# Reading the interface of a minibinder

The target is an allene oxide cyclase barrel-like domain-containing protein from Streptomyces, possibly just one domain of it.

Target sequence: MSDVGGRSCQVIHVESEELTTQCLITIELERGSLTMQSLWSGRTSSLDMAVTGGTGVYGNARGTARYWDIATPDERLRAEILR

Starting binder, 94 residues: MRRAFRRLIRHAREVARRLGGRLYTREEPDALVAIIRAERVTIEMYLRRDRFIVETNWHGGPPRRSYAALAYEGDMLHFDIIAEGLLFSFSFRV

Here is the predicted structure of the unmutated complex.
Amino acid sequence: MSDVGGRSCQVIHVESEELTTQCLITIELERGSLTMQSLWSGRTSSLDMAVTGGTGVYGNARGTARYWDIATPDERLRAEILR
Amino acid sequence: MRRAFRRLIRHAREVARRLGGRLYTREEPDALVAIIRAERVTIEMYLRRDRFIVETNWHGGPPRRSYAALAYEGDMLHFDIIAEGLLFSFSFRV
Repeated sequence: MSDVGGRSCQVIHVESEELTTQCLITIELERGSLTMQSLWSGRTSSLDMAVTGGTGVYGNARGTARYWDIATPDERLRAEILR
Repeated sequence: MRRAFRRLIRHAREVARRLGGRLYTREEPDALVAIIRAERVTIEMYLRRDRFIVETNWHGGPPRRSYAALAYEGDMLHFDIIAEGLLFSFSFRV
């Protein structure tokens, strides 16, 4: 239970040739959990996520995460948290 | 900020050891940086006055999704990183 993460993405808007998808990621860890949320456009190569909350030691988390080239050998993650 | 960086370095060295990689450091105008280079992943940790940044970059091989969870609690910085299927959990005073 404590090491299980959940992820879902849903199309929430369609305009001409572009889909907008909302993604939610919850990471459950032994010391607490962290929840992040994003909007995704099919035209970008990256996914920007905002930290929306957490529990335990992550209860006051504020910041962002960005992924590039997801599920490829060149996948990159940048996580940034504000003091 | 250099005392906090020494504390970060102790943790970064352990991460490097567990990944079979090497630890390097770099100083930037507004950040002190710890860099762990392993066979398939490079992890960079940026210690700045107002924030902490973790970057992971894959360089070859099948990807394993990376995650980072970071939070300040008072003068403590908590972070967890999942890389190469391993969990690294640390806390230190900044």

The binder's strand 4 pairs, backbone to backbone, with the target's Glu75 to Arg83. Strand 5 covers a largely hydrophobic patch including target Ile27, Leu34 and Tyr58, while strands 6 and 7 meet the loop carrying target Arg31.

None of these binders has been made or assayed, so every structure and outcome is a prediction. Each round applies substitutions to the parent, the best design so far.

## The Arg31 loop and the paired strand

Problem 1. What does S89D do on strand 7?

Solution. It is predicted to be harmless, with no benefit, so the parent stays. Binder Ser89 only grazes target Arg31, whereas aspartate forms a salt bridge with it. The cost of shedding water may cancel that attraction.

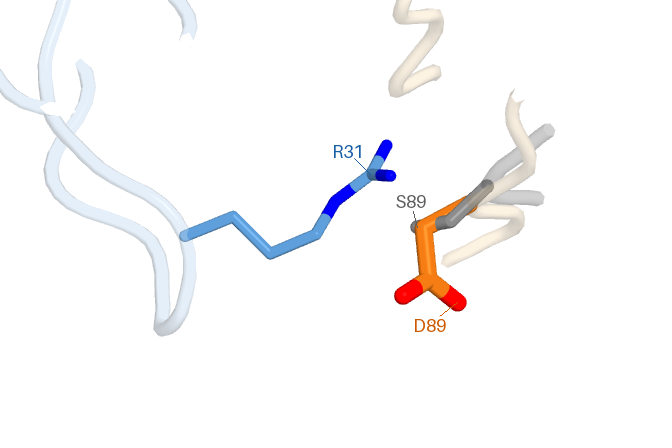
S89D beside target Arg31, with the old side chain gray, the new one orange and target residues blue. The close-ups each come from a single predicted structure, whose polar contacts are dashed; the text counts only contacts that most of the models share.

Problem 2. How does D80L/F90L fare?

Solution. The variant is predicted to bind far worse and is dropped. Binder Asp80 rests against target Leu29, pairs with Arg31 and hydrogen-bonds to Tyr58, while binder Phe90 bonds to Arg31 through its backbone. Leucine cannot replace aspartate's polar bonds, a plausible cause, but the variant has no reliable modelled position.

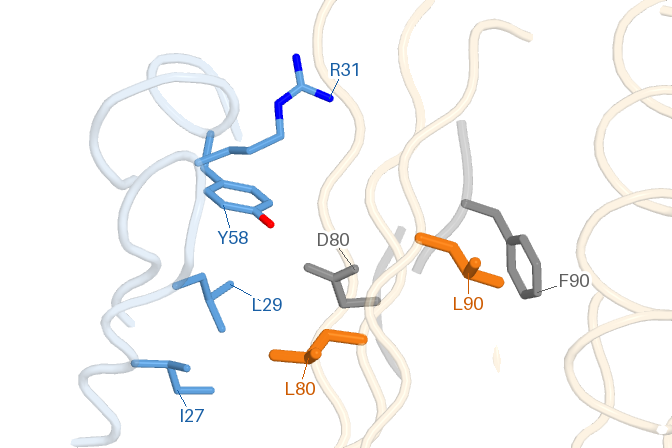
D80L/F90L with target Ile27, Leu29, Arg31 and Tyr58.

Problem 3. What follows from W58R, at the end of strand 4?

Solution. It is predicted to boost binding and enters the parent. Binder Trp58 lies against target Glu75. Arginine keeps the backbone pairing there, contacts target Asp74 and hydrogen-bonds to the backbone of Pro73, as binder Gly60 now does too. A flexible, positive side chain probably suits this acidic loop better than a bulky ring.

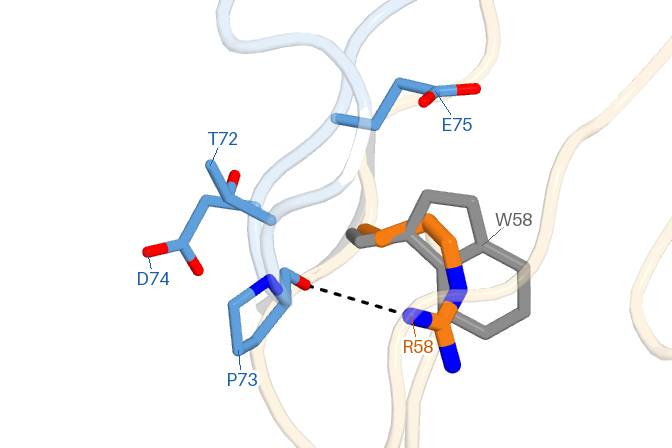
W58R with target Thr72, Pro73, Asp74 and Glu75.

## Across the binder's sheet

Problem 4. What is the effect of A69I/L77E?

Solution. The pair is predicted to be very harmful and is discarded. Binder Ala69 nestles against target Leu34 and Tyr58, and binder Leu77 brushes target Ile81. Isoleucine may crowd the patch, or glutamate may bring charge into greasy surroundings, but the modelled complex is too uncertain to tell.

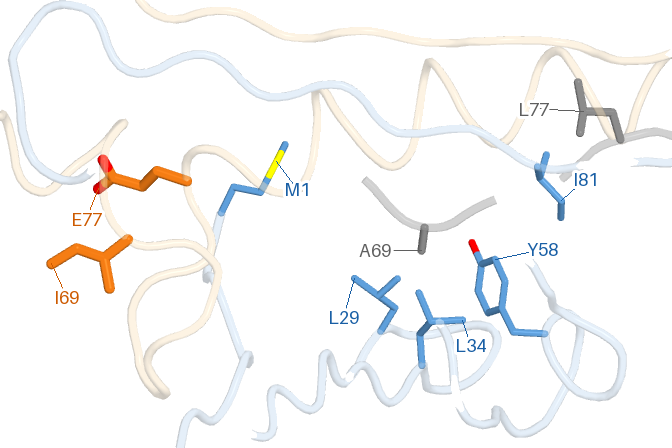
A69I/L77E laid onto the parent's pose, near target Leu34, Tyr58 and Ile81.

Problem 5. How does I53T/Y72L compare with the parent?

Solution. It is predicted to bind worse, so the parent stands. Like isoleucine, binder Thr53 touches target Arg78 and Glu80, and it adds a hydrogen bond to Glu80. However, binder Tyr72 spans target Ile81, Leu82 and Arg83, while leucine reaches only Arg83. That lost coverage may outweigh the new bond.

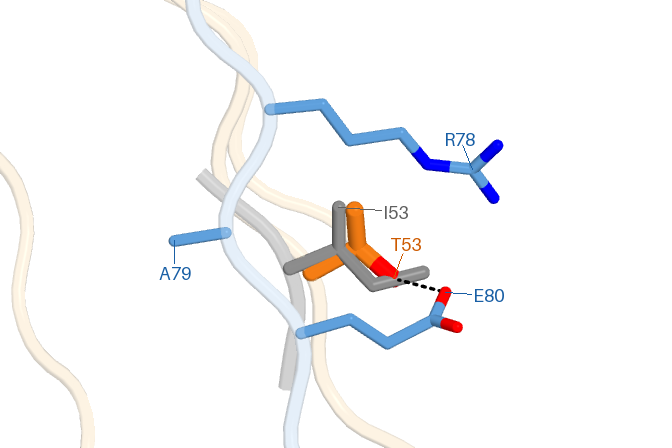
I53T with target Arg78, Ala79 and Glu80.

Problem 6. What happens with I53N/Y67S/G74K?

Solution. Together they are predicted to diminish binding, and none is kept. Binder Asn53 hydrogen-bonds to target Glu80 but leaves Arg78. Binder Ser67 gives up most of tyrosine's contact with target Ile27, and the loop residue Lys74 finds no lasting partner. Reduced packing is a likely cause.

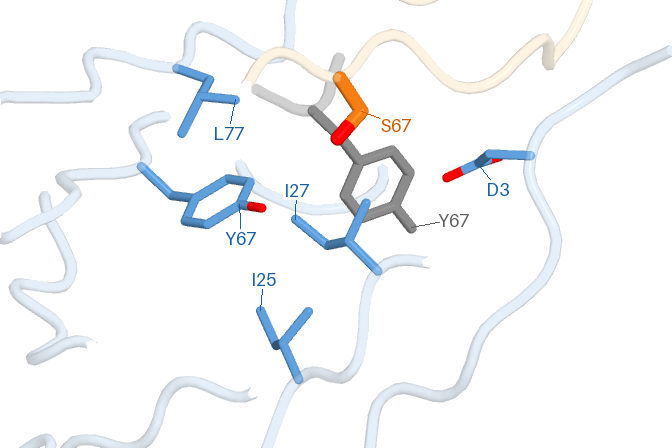
Y67S with target Ile25, Ile27 and Leu77.

Problem 7. Where does Y67F/S89R lead?

Solution. This variant is predicted to bind better and becomes the parent. Binder Phe67 keeps target Ile27 and adds Leu29, neighbors suited to a nonpolar ring. Binder Arg89 forms a salt bridge with target Glu30, although it also approaches the like charge of Arg31. Either substitution could be responsible.

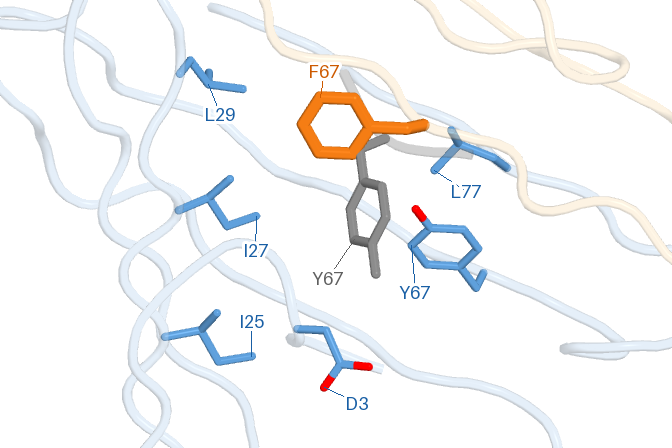
Y67F with target Ile25, Ile27, Leu29 and Leu77.

Problem 8. What does T56I/F79V/R89P do?

Solution. The set is predicted to be helpful, and all three carry forward. Binder Ile56 retains threonine's backbone pairing with target Leu77 and adds hydrophobic contact with it. The backbone of binder Val79 bonds to target Arg31, which Phe79 only skimmed. Binder Pro89 gives up the Glu30 salt bridge but touches Arg31 without charge repulsion. Meanwhile, binder Phe67 trades target Leu29 for Leu34 and Met36. The credit belongs to the group.

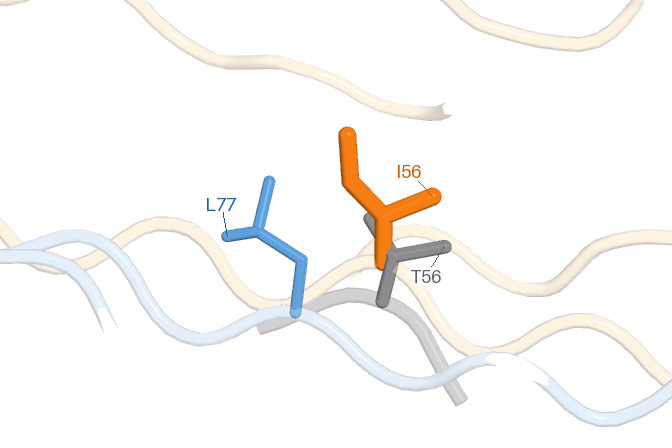
T56I with target Leu77.

Problem 9. How does I53V/L77R/F90Y turn out?

Solution. It is predicted to diminish binding sharply and is set aside. In the parent, Ile53 covers target Arg78 and Glu80, Leu77 lies at the fringe near target Ile81, and the Phe90 backbone bonds to target Arg31. Arginine at 77 might disturb the binder's own packing, but the variant cannot be placed reliably, so its contacts offer no explanation.

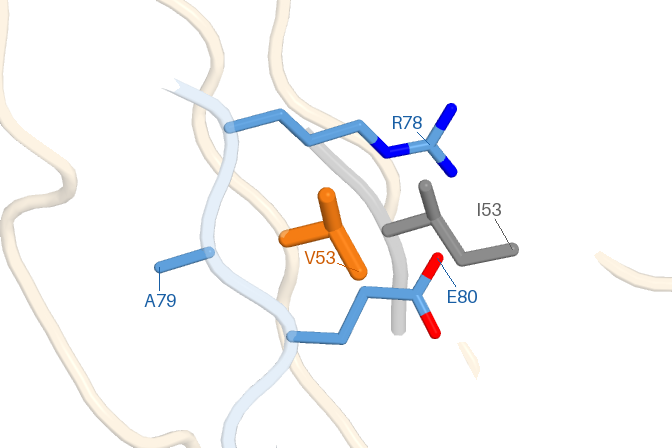
I53V with target Arg78, Ala79 and Glu80.

## The loop after strand 4 and its neighbors

Problem 10. What comes of G60M/F90D?

Solution. The variant is predicted to bind much worse, leaving the parent in place. Binder Met60 loses glycine's backbone bond to target Pro73, binder Asp90 loses the backbone bond to target Arg31, and the whole binder shifts. The loop may need glycine's flexibility, or strand 7 may tolerate aspartate poorly.

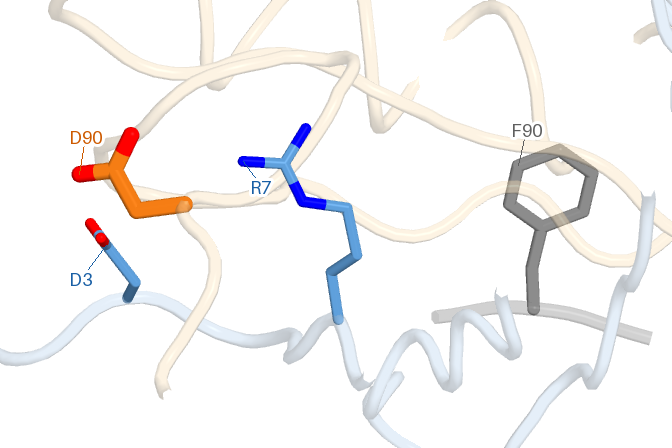
F90D near target Asp3 and Arg7, with the parent laid onto the new pose.

Problem 11. What about P63K/A68G/H78S?

Solution. These are predicted to be very harmful together and are not kept. Binder Lys63 loosens proline's contact with target Thr72 and Pro73. Binder Ser78 holds target Val57 but loses histidine's contact with Tyr58. Position 68 hardly meets the target either way, though glycine could destabilize strand 5.

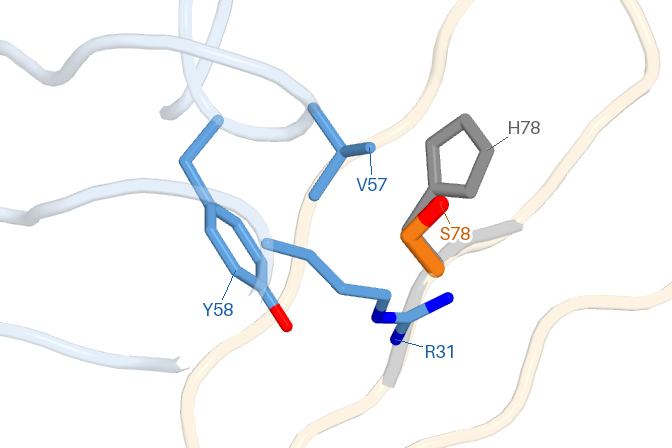
H78S with target Arg31, Val57 and Tyr58.

Problem 12. What does the reversal F67Y do alone?

Solution. It is predicted to leave binding about the same, and Phe67 stays. Tyrosine keeps target Ile27 while losing Leu34 and Met36. Either ring seems adequate here, which cautions against crediting round 7 to phenylalanine alone.

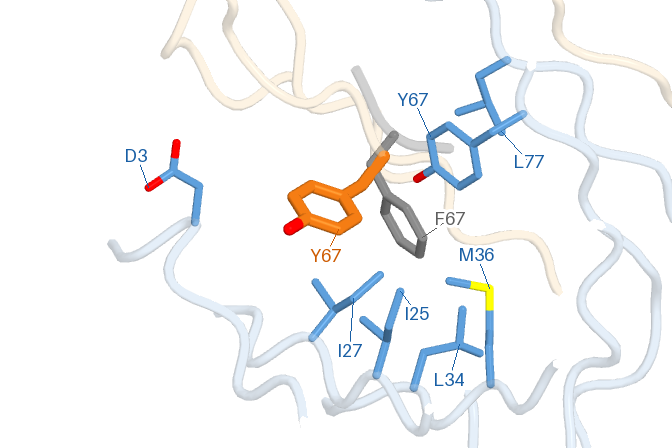
F67Y with target Ile27, Leu34 and Met36.

Problem 13. How does the loop respond to S66V?

Solution. The variant is predicted to bind about as well as the parent, which is retained. Valine preserves the backbone bond to target Tyr67 and swaps the one to Glu75 for packing. Binder Arg58 loses its bond to target Pro73, suggesting that this bond is dispensable.

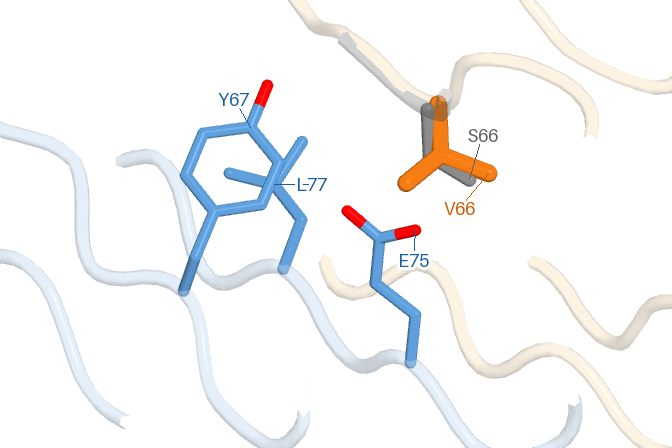
S66V with target Tyr67, Glu75 and Leu77.

Problem 14. And R65P, next door?

Solution. Proline is predicted to be harmless, though it is not adopted. Binder Arg65 lies against target Tyr67 and Ile70 and forms a salt bridge with Glu75. Proline gives up these interactions, so they may contribute little, or a stiffer loop may compensate.

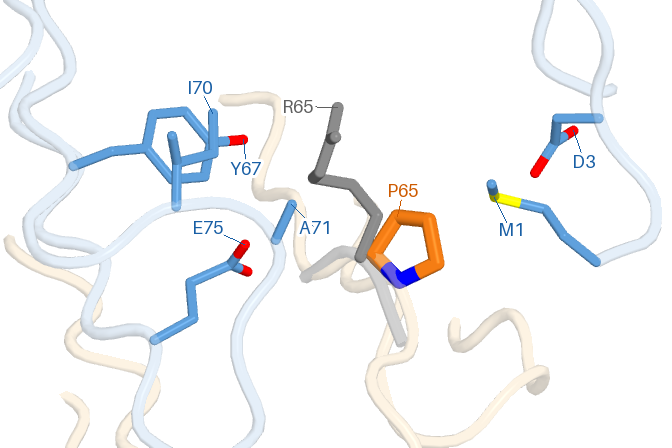
R65P with target Tyr67, Ile70 and Glu75.

## Around target Glu30 and Tyr58

Problem 15. What is the effect of L87Y on strand 7?

Solution. It is predicted to diminish binding, so leucine remains. Both side chains touch target Glu30, and tyrosine also reaches Met1, but binder Asp80 loses its backbone bond to target Tyr58. The larger ring may unsettle that neighboring contact.

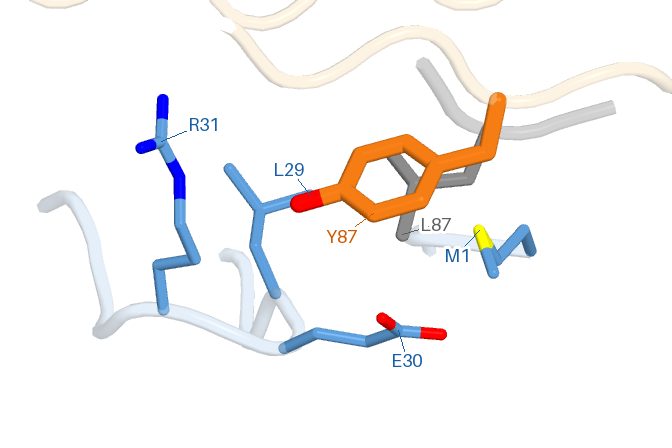
L87Y with target Met1, Leu29, Glu30 and Arg31.

Problem 16. How does Y72F/H78R/F90I fare?

Solution. The combination is predicted to be harmful and is dropped. Binder Phe72 loses target Leu82, and binder Arg78 loses target Tyr58 while bringing positive charge near Arg31. The backbone bonds from binder positions 79 and 90 to Arg31 also disappear. Disruption around that arginine is a plausible cause, though no substitution is isolated.

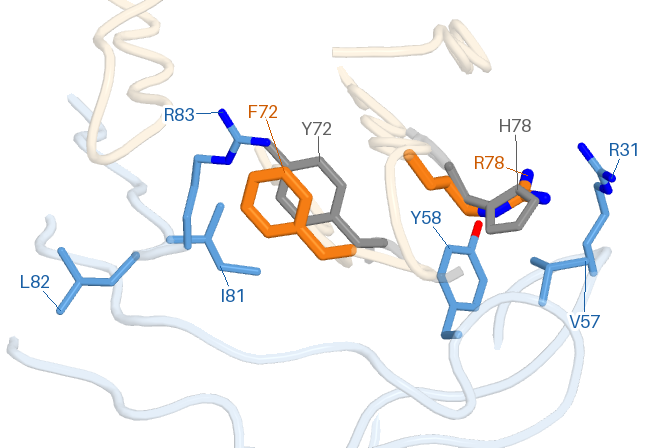
Y72F/H78R with target Arg31, Val57, Tyr58, Ile81, Leu82 and Arg83.

## The whole interface

The best design is the parent from round 8, carrying T56I/W58R/Y67F/F79V/S89P. It is predicted to bind far better than the start.

Final sequence: MRRAFRRLIRHAREVARRLGGRLYTREEPDALVAIIRAERVTIEMYLRRDRFIVEINRHGGPPRRSFAALAYEGDMLHVDIIAEGLLFPFSFRV

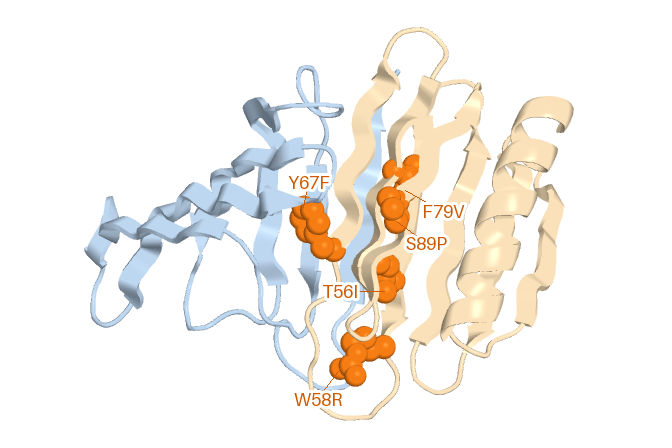
The final complex, with the target pale blue, the binder pale orange and side chains that differ from the start as orange spheres.

The predictions favor a binder whose strand 4 pairs along target Glu75 to Arg83, with hydrophobic Ile53 and Ile56 and with Arg58 beside the acidic loop. Only Arg58 shows a predicted benefit in isolation. On strand 5 they favor an aromatic ring at 67, small Ala69 and broad Tyr72. Around target Arg31 and Tyr58, they favor binder His78 and acidic Asp80, accompanied by Val79, Leu87 and Pro89.

Binder positions 65 and 66 appear tolerant. The predictions disfavor tyrosine at 87 and, on evidence from combined substitutions only, serine at 67, charge at 77, and replacement of Ile53, Gly60, Pro63 or Phe90.